A nanobody against a Bacillales Activator of Hsp90 ATPase homolog 1-like protein

The starting design is a 114-residue nanobody that uses its three CDRs and part of its framework to cover a glutamate-rich face of the Activator of Hsp90 ATPase homolog 1-like protein from Bacillales. All structures and binding effects here are computed, and none is an experimental finding.

Target sequence: MIYQLYFSVSGEYEKIDYWVPLMNYFLSQSDTIEIHCWNEEAVVVEETKSMLKGSFETITENNLTIFKGNKALNVVTHLLSNNVNIEGEIKWFSIFLSKNSTTIFHSEHWGMEFFAPNVNEKDIAFIKSVMPIETNFNQYK

Starting nanobody: QVQLVESGGGLVQAEGSLRLSCLVSGDTSWILSMGWYRQAPGKQREFVARISRSGSTRYADSVRGRFTISKDNSKKTLYLQMGSLQPEDTAVYYCRLKSYEPYWGQGTQVTVSS

Predicted starting complex, target first:
Amino acid sequence: MIYQLYFSVSGEYEKIDYWVPLMNYFLSQSDTIEIHCWNEEAVVVEETKSMLKGSFETITENNLTIFKGNKALNVVTHLLSNNVNIEGEIKWFSIFLSKNSTTIFHSEHWGMEFFAPNVNEKDIAFIKSVMPIETNFNQYK
Amino acid sequence: QVQLVESGGGLVQAEGSLRLSCLVSGDTSWILSMGWYRQAPGKQREFVARISRSGSTRYADSVRGRFTISKDNSKKTLYLQMGSLQPEDTAVYYCRLKSYEPYWGQGTQVTVSS
């Protein structure tokens, strides 16, 4: 059975130790990465641009800087190992993962909200195993 | 729309104290965190302190132990209590709020004289 899964952690949750295992799981299934940063987060935009070294298409739209490109090892490594800003929060406003132009996974609102449009029971069991107990899940067929 | 208005800046002698306030208005139904940044002349804007929705705090090393961030949700106000002020704390201080979008205030000047 395939489900759509939306889930979120309240802003009151202090630990973000769920983010890396969660992203790694869906990054392994993707071929394309799209990173959205608010322009007003200039440090994050500049750091992300420098990490990508021009390998991603860059678009500015609706006060966002959007980086889109093919999954590459250096990008995956950066996302999984250098993901916390000086405030102690996930750096990127949104990250969209896809395969063959089909949505795989969204990390949104600095890693507090997520969307997985095509997950089976095994995927859902994994997600629940890494998310905090207070996570709010909304599952649809 | 969210608006942030800072106040409480001014001129103070070294070793003195100031309390900055940031009044938040507009749609605040979802907030990840609020914080303070500062920018001295000729320098990049730098992190000072942040408070999460749950009240968890984080400070830059340069201000830890001297500054205290706090909030009053009923007054929609963020505070920065600054103690043991030094000339190197001289800067424009900016309020920041992360909601559905990130927001900055216009800043308030703090000048610490020797």

Numbering is sequential along each chain, not by an antibody scheme. The binder's R50, R96 and K98 form salt bridges among target E41, E87 and E89, while its CDR2 lies along target G11, E12 and E14. Binder W30, L32 and CDR3 cover a more hydrophobic patch made of target W38, H109, W110 and M112. Each mutant is compared with the parent sequence, meaning the best design so far.

With R50→N + R58→D + Y100→H, the modelled interaction gets much weaker. In the parent sequence, R50 pairs with target E89, the arginines hydrogen-bond to the backbone of target I86 and E87, and Y100 rests on target H109. The mutant has no reliable pose, plausibly because it removes positive charge and puts an aspartate beside an acidic loop.

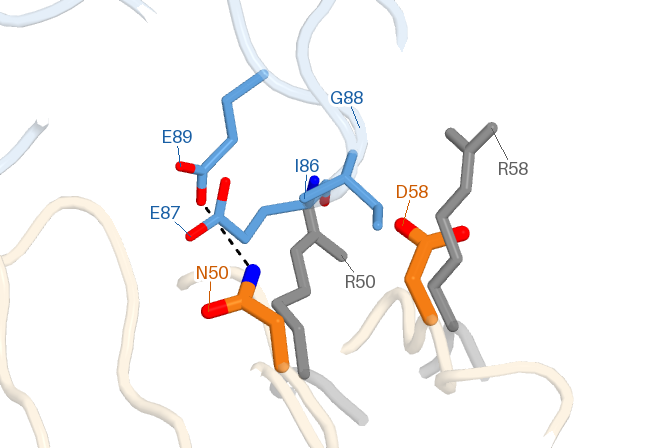
R50→N and R58→D near target I86, E87, G88 and E89, with old side chains gray, new ones orange and target residues blue. Dashes in these pictures mark polar contacts in a single prediction; the discussion ignores those that don't recur across predictions.

L32→H + R50→K + Y100→Q also weakens the modelled interaction sharply, leaving its geometry uncertain. Lysine keeps the charge at position 50 but lacks arginine's broad hydrogen-bonding head. The other mutations put more polar groups where L32 lies against target E89, W110 and M112 and Y100 against target H109, so the blame cannot be divided.

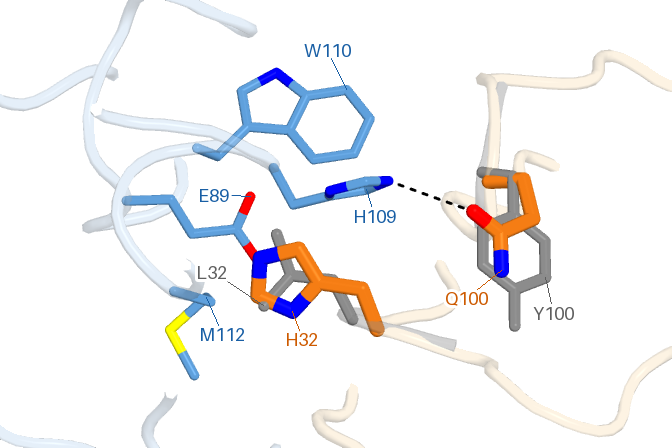
L32→H and Y100→Q near target E89, H109, W110 and M112.

R53→G + S54→G + E101→G makes the modelled interaction stronger. Packing against target G11 and E12 gives way to backbone hydrogen bonds from both CDR2 glycines to G11, and G54 holds target E14 through its backbone too. Glycine's flexibility may let the loop settle closer. G101 gives up most of the contact with target W38 but sheds a negative charge, and binder W104 now hydrogen-bonds to target E40 instead of packing against it. All three mutations enter the parent sequence.

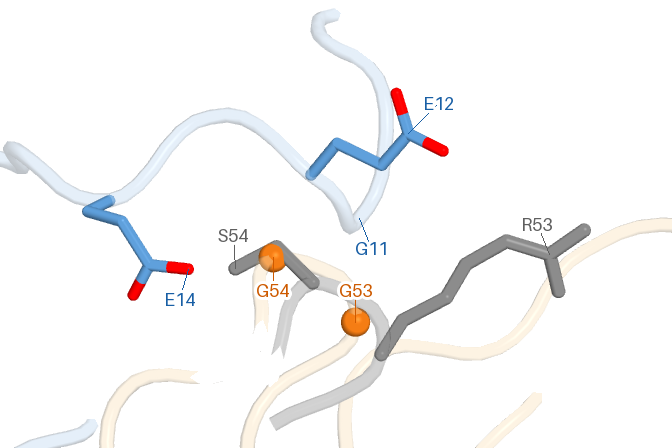
S54→G and R53→G near target G11, E12 and E14.

The modelled interaction is far weaker for L32→T + R50→L + P102→A, which cannot be placed with confidence. Leucine cannot form R50's salt bridge to target E89. Threonine and alanine offer less surface where L32 meets target W110 and M112 and P102 meets target W38.

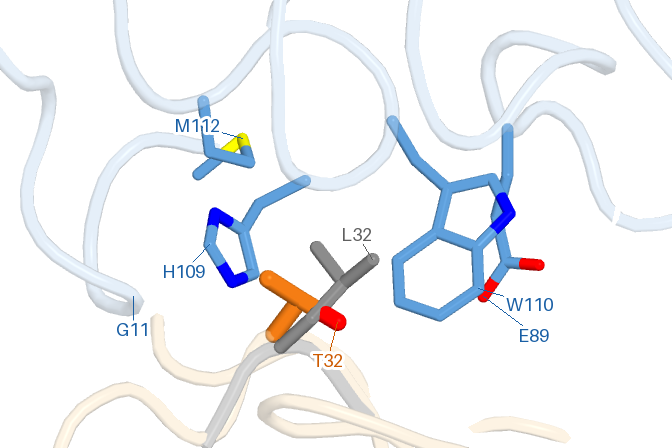
L32→T near target E89, H109, W110 and M112.

S52→Y + G53→S + R96→Y brings another large drop in the modelled interaction, with no dependable pose. A bulky ring replaces the serine that hydrogen-bonds to target E14, and R96 can no longer pair with target E41. Crowding and lost charge could both contribute.

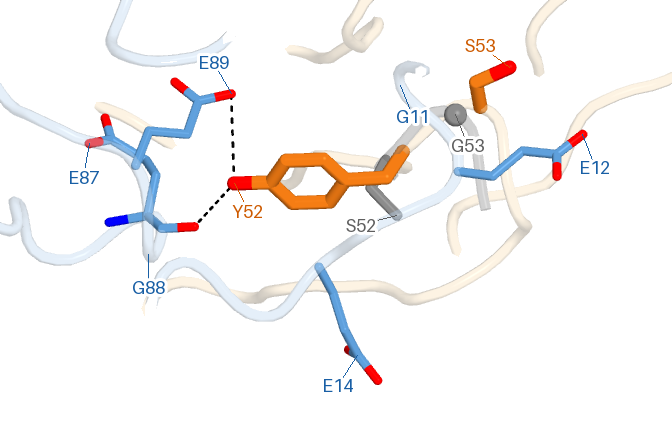
S52→Y and G53→S near target G11, E12, E14, E87 and E89.

Under G53→D + S99→I + P102→V, the modelled interaction weakens greatly. An aspartate at the backbone contact with target G11 may be repelled by neighbouring E12 and E14. S99 only grazes target H109 and W110, and without a trustworthy pose the effects of the two branched CDR3 side chains are unknown.

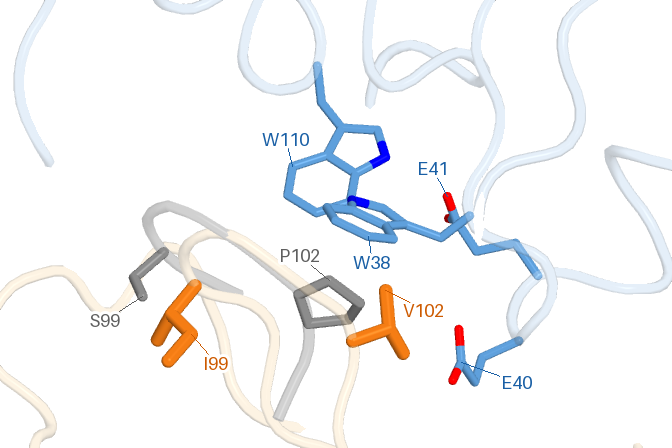
P102→V and S99→I near target W38, E40, E41 and W110.

R50→H + G54→R + S99→K leaves the modelled interaction much weaker and the complex ill-defined. Added positive charge is evidently not enough, even on this acidic face. Histidine is shorter than R50 and mostly neutral, so it probably pairs poorly with target E89, while arginine may disturb the fit of G54's backbone against target G11 and E14.

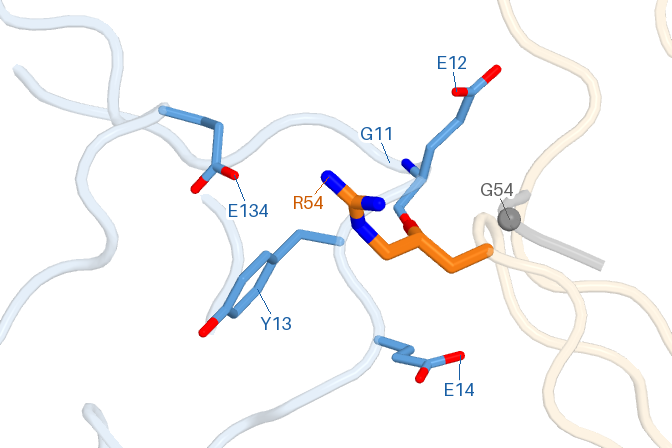
G54→R near target G11, E12, Y13 and E14.

For R50→I + K98→W + P102→G, the modelled interaction falls steeply and no clear pose emerges. K98 normally reaches target E41, E87 and E89 while lying against W110. Tryptophan cannot replace those salt bridges, isoleucine removes R50's as well, and glycine leaves little to cover target W38.

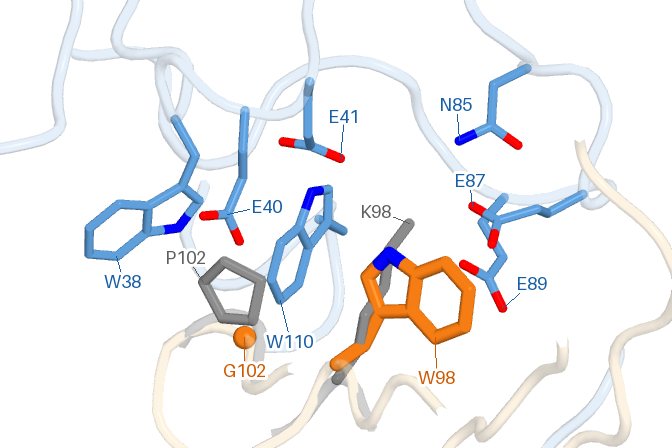
K98→W and P102→G, laid onto the parent sequence's pose, near target W38, E41, E87, E89 and W110.

R50→S + G53→D + G54→D gives a far weaker modelled interaction. No binding mode is convincing, but repulsion is a reasonable inference: aspartates arrive beside target E12 and E14 just as the arginine facing target E89 leaves.

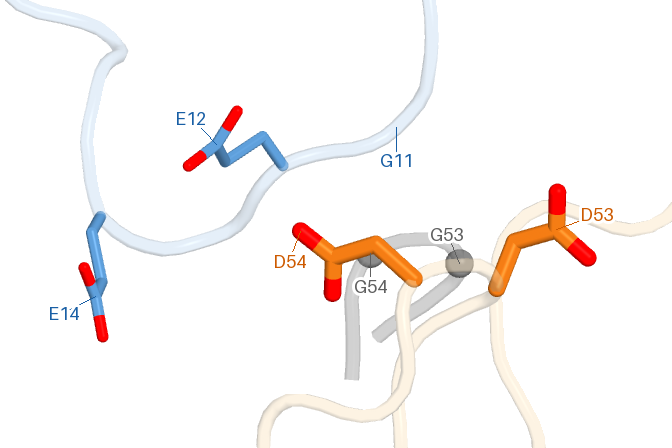
G54→D and G53→D near target G11, E12 and E14.

I31→Q + S52→Y + G101→V likewise makes the modelled interaction much weaker, without a settled pose. I31 and G101 only brush the target, so the clearest loss is S52's hydrogen bond to target E14. Both mutants carrying Y52 fare badly, suggesting limited room there, though neither isolates it.

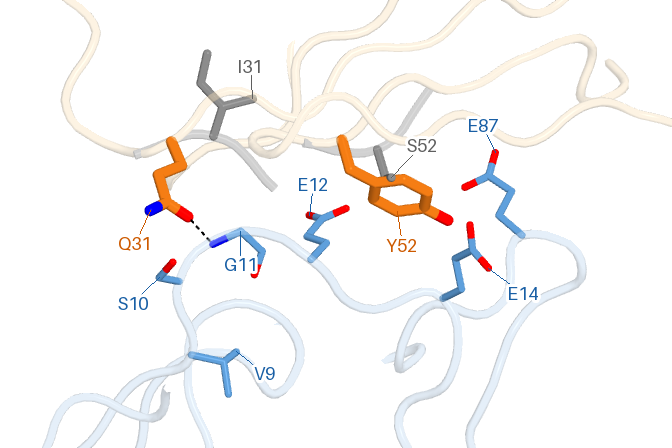
S52→Y and I31→Q near target S10, G11, E12 and E14.

With G53→K + R58→K + P102→M, the modelled interaction is essentially unchanged. M102 keeps target W38 and trades E40 for E41 and W110. K53 lies against target G11 and E12, but CDR2's backbone bonds to G11 disappear. K58 retains contact with target E87 while losing I86 and G88, and binder K98 stops pairing with E87. Gains and losses may cancel, and the parent sequence stays.

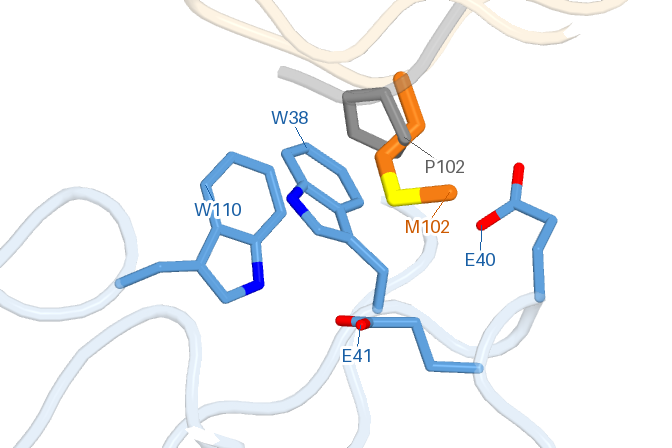
P102→M near target W38, E40, E41 and W110.

The modelled interaction gets much weaker with S56→R + R58→H + P102→K, and its pose is in doubt. Arginine adds bulk where S56 touches target E14, histidine may fall short of the target I86 backbone, and lysine brings a charge next to target W38. The old contacts do not show which matters most.

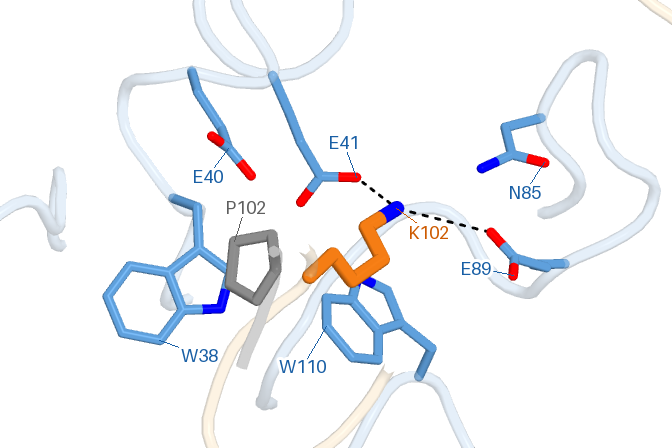
P102→K near target W38, E40, E41 and W110.

S33→V + R50→E + G54→L greatly weakens the modelled interaction, again with no firm pose. Valine cannot make S33's hydrogen bond to target E89, and E50 would confront that residue with a like charge. Leucine may also crowd the backbone contact with target G11.

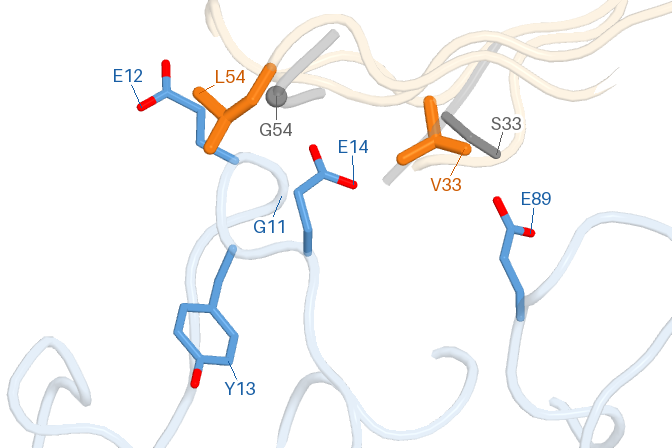
G54→L and S33→V, laid onto the parent sequence's pose, near target G11, E12, E14 and E89.

After W30→Y + G53→S + Y100→F, the modelled interaction is weaker. Y30 only skims target H109 and M112, which the larger tryptophan covers, and F100 loosens the contact with H109. S53 still touches target G11, but the backbone bonds to it are gone, as is binder W104's hydrogen bond to target E40. Keeping the rings aromatic does not preserve the fit in this mutant.

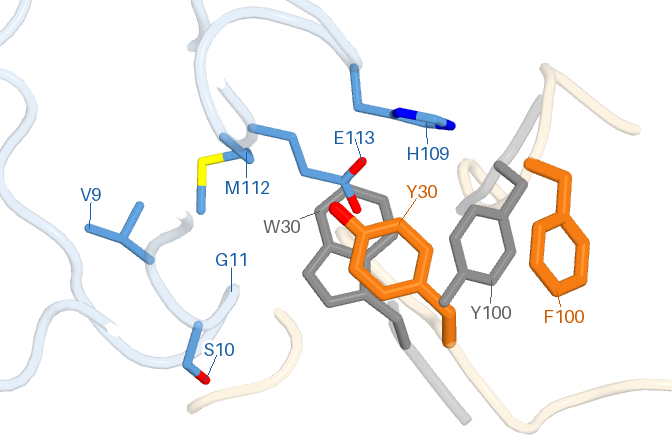
W30→Y and Y100→F near target H109, M112 and E113.

T28→I + S29→D + P102→L strengthens the modelled interaction and becomes the parent sequence. Positions 28 and 29 make no lasting target contact before or after. L102 keeps target W38 and exchanges E40 for E41 and W110, while binder K98 loses its salt bridge to target E87. Leucine against the tryptophans is a plausible source of the gain, but M102 reaches the same residues without a net benefit, and an indirect CDR1 effect remains possible.

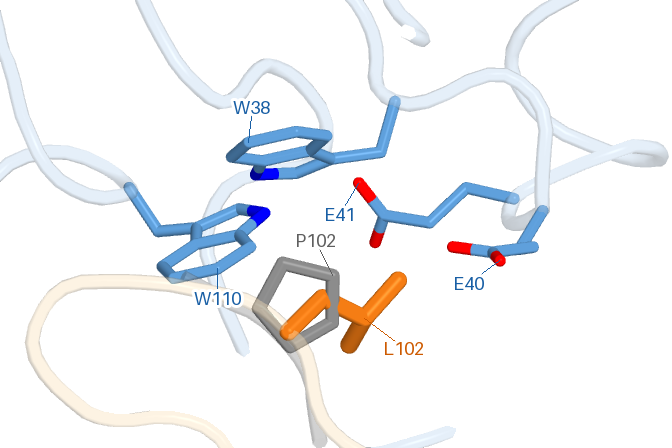
P102→L near target W38, E40, E41 and W110.

This is the best design overall, carrying T28→I + S29→D + R53→G + S54→G + E101→G + P102→L. Its modelled interaction is far stronger than the starting design's, and its interface is confidently predicted.

Final nanobody: QVQLVESGGGLVQAEGSLRLSCLVSGDIDWILSMGWYRQAPGKQREFVARISGGGSTRYADSVRGRFTISKDNSKKTLYLQMGSLQPEDTAVYYCRLKSYGLYWGQGTQVTVSS

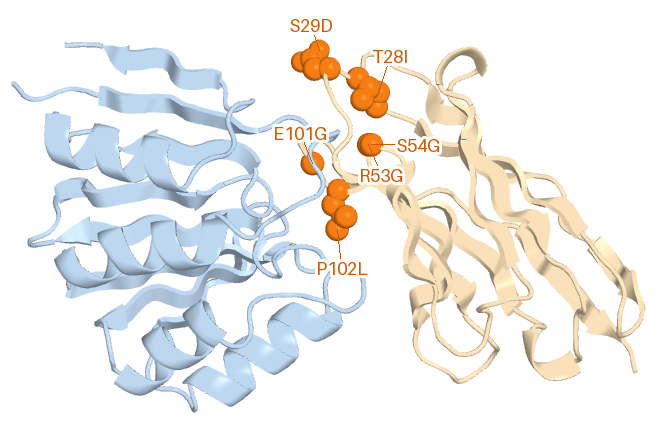
The final complex, with the target pale blue, the binder pale orange and side chains that differ from the start as orange spheres.

The predictions favor a binder that meets target E41, E87 and E89 with long, positive side chains at R50, R96 and K98, supported by hydrogen bonds from S33 and Y37 and packing from F47 and R58. Along target G11 and E14 they favor a small, flexible CDR2, with S52 and glycines at 53 and 54. Over target W38, H109, W110 and M112 they favor aromatic W30 and Y100 and aliphatic L32 and L102. They argue against acidic residues in CDR2, bulk at 52 or 54, and replacing R50, since every mutant lacking it has a much weaker modelled interaction. Because mutations always come in groups here, each single-position preference remains an inference.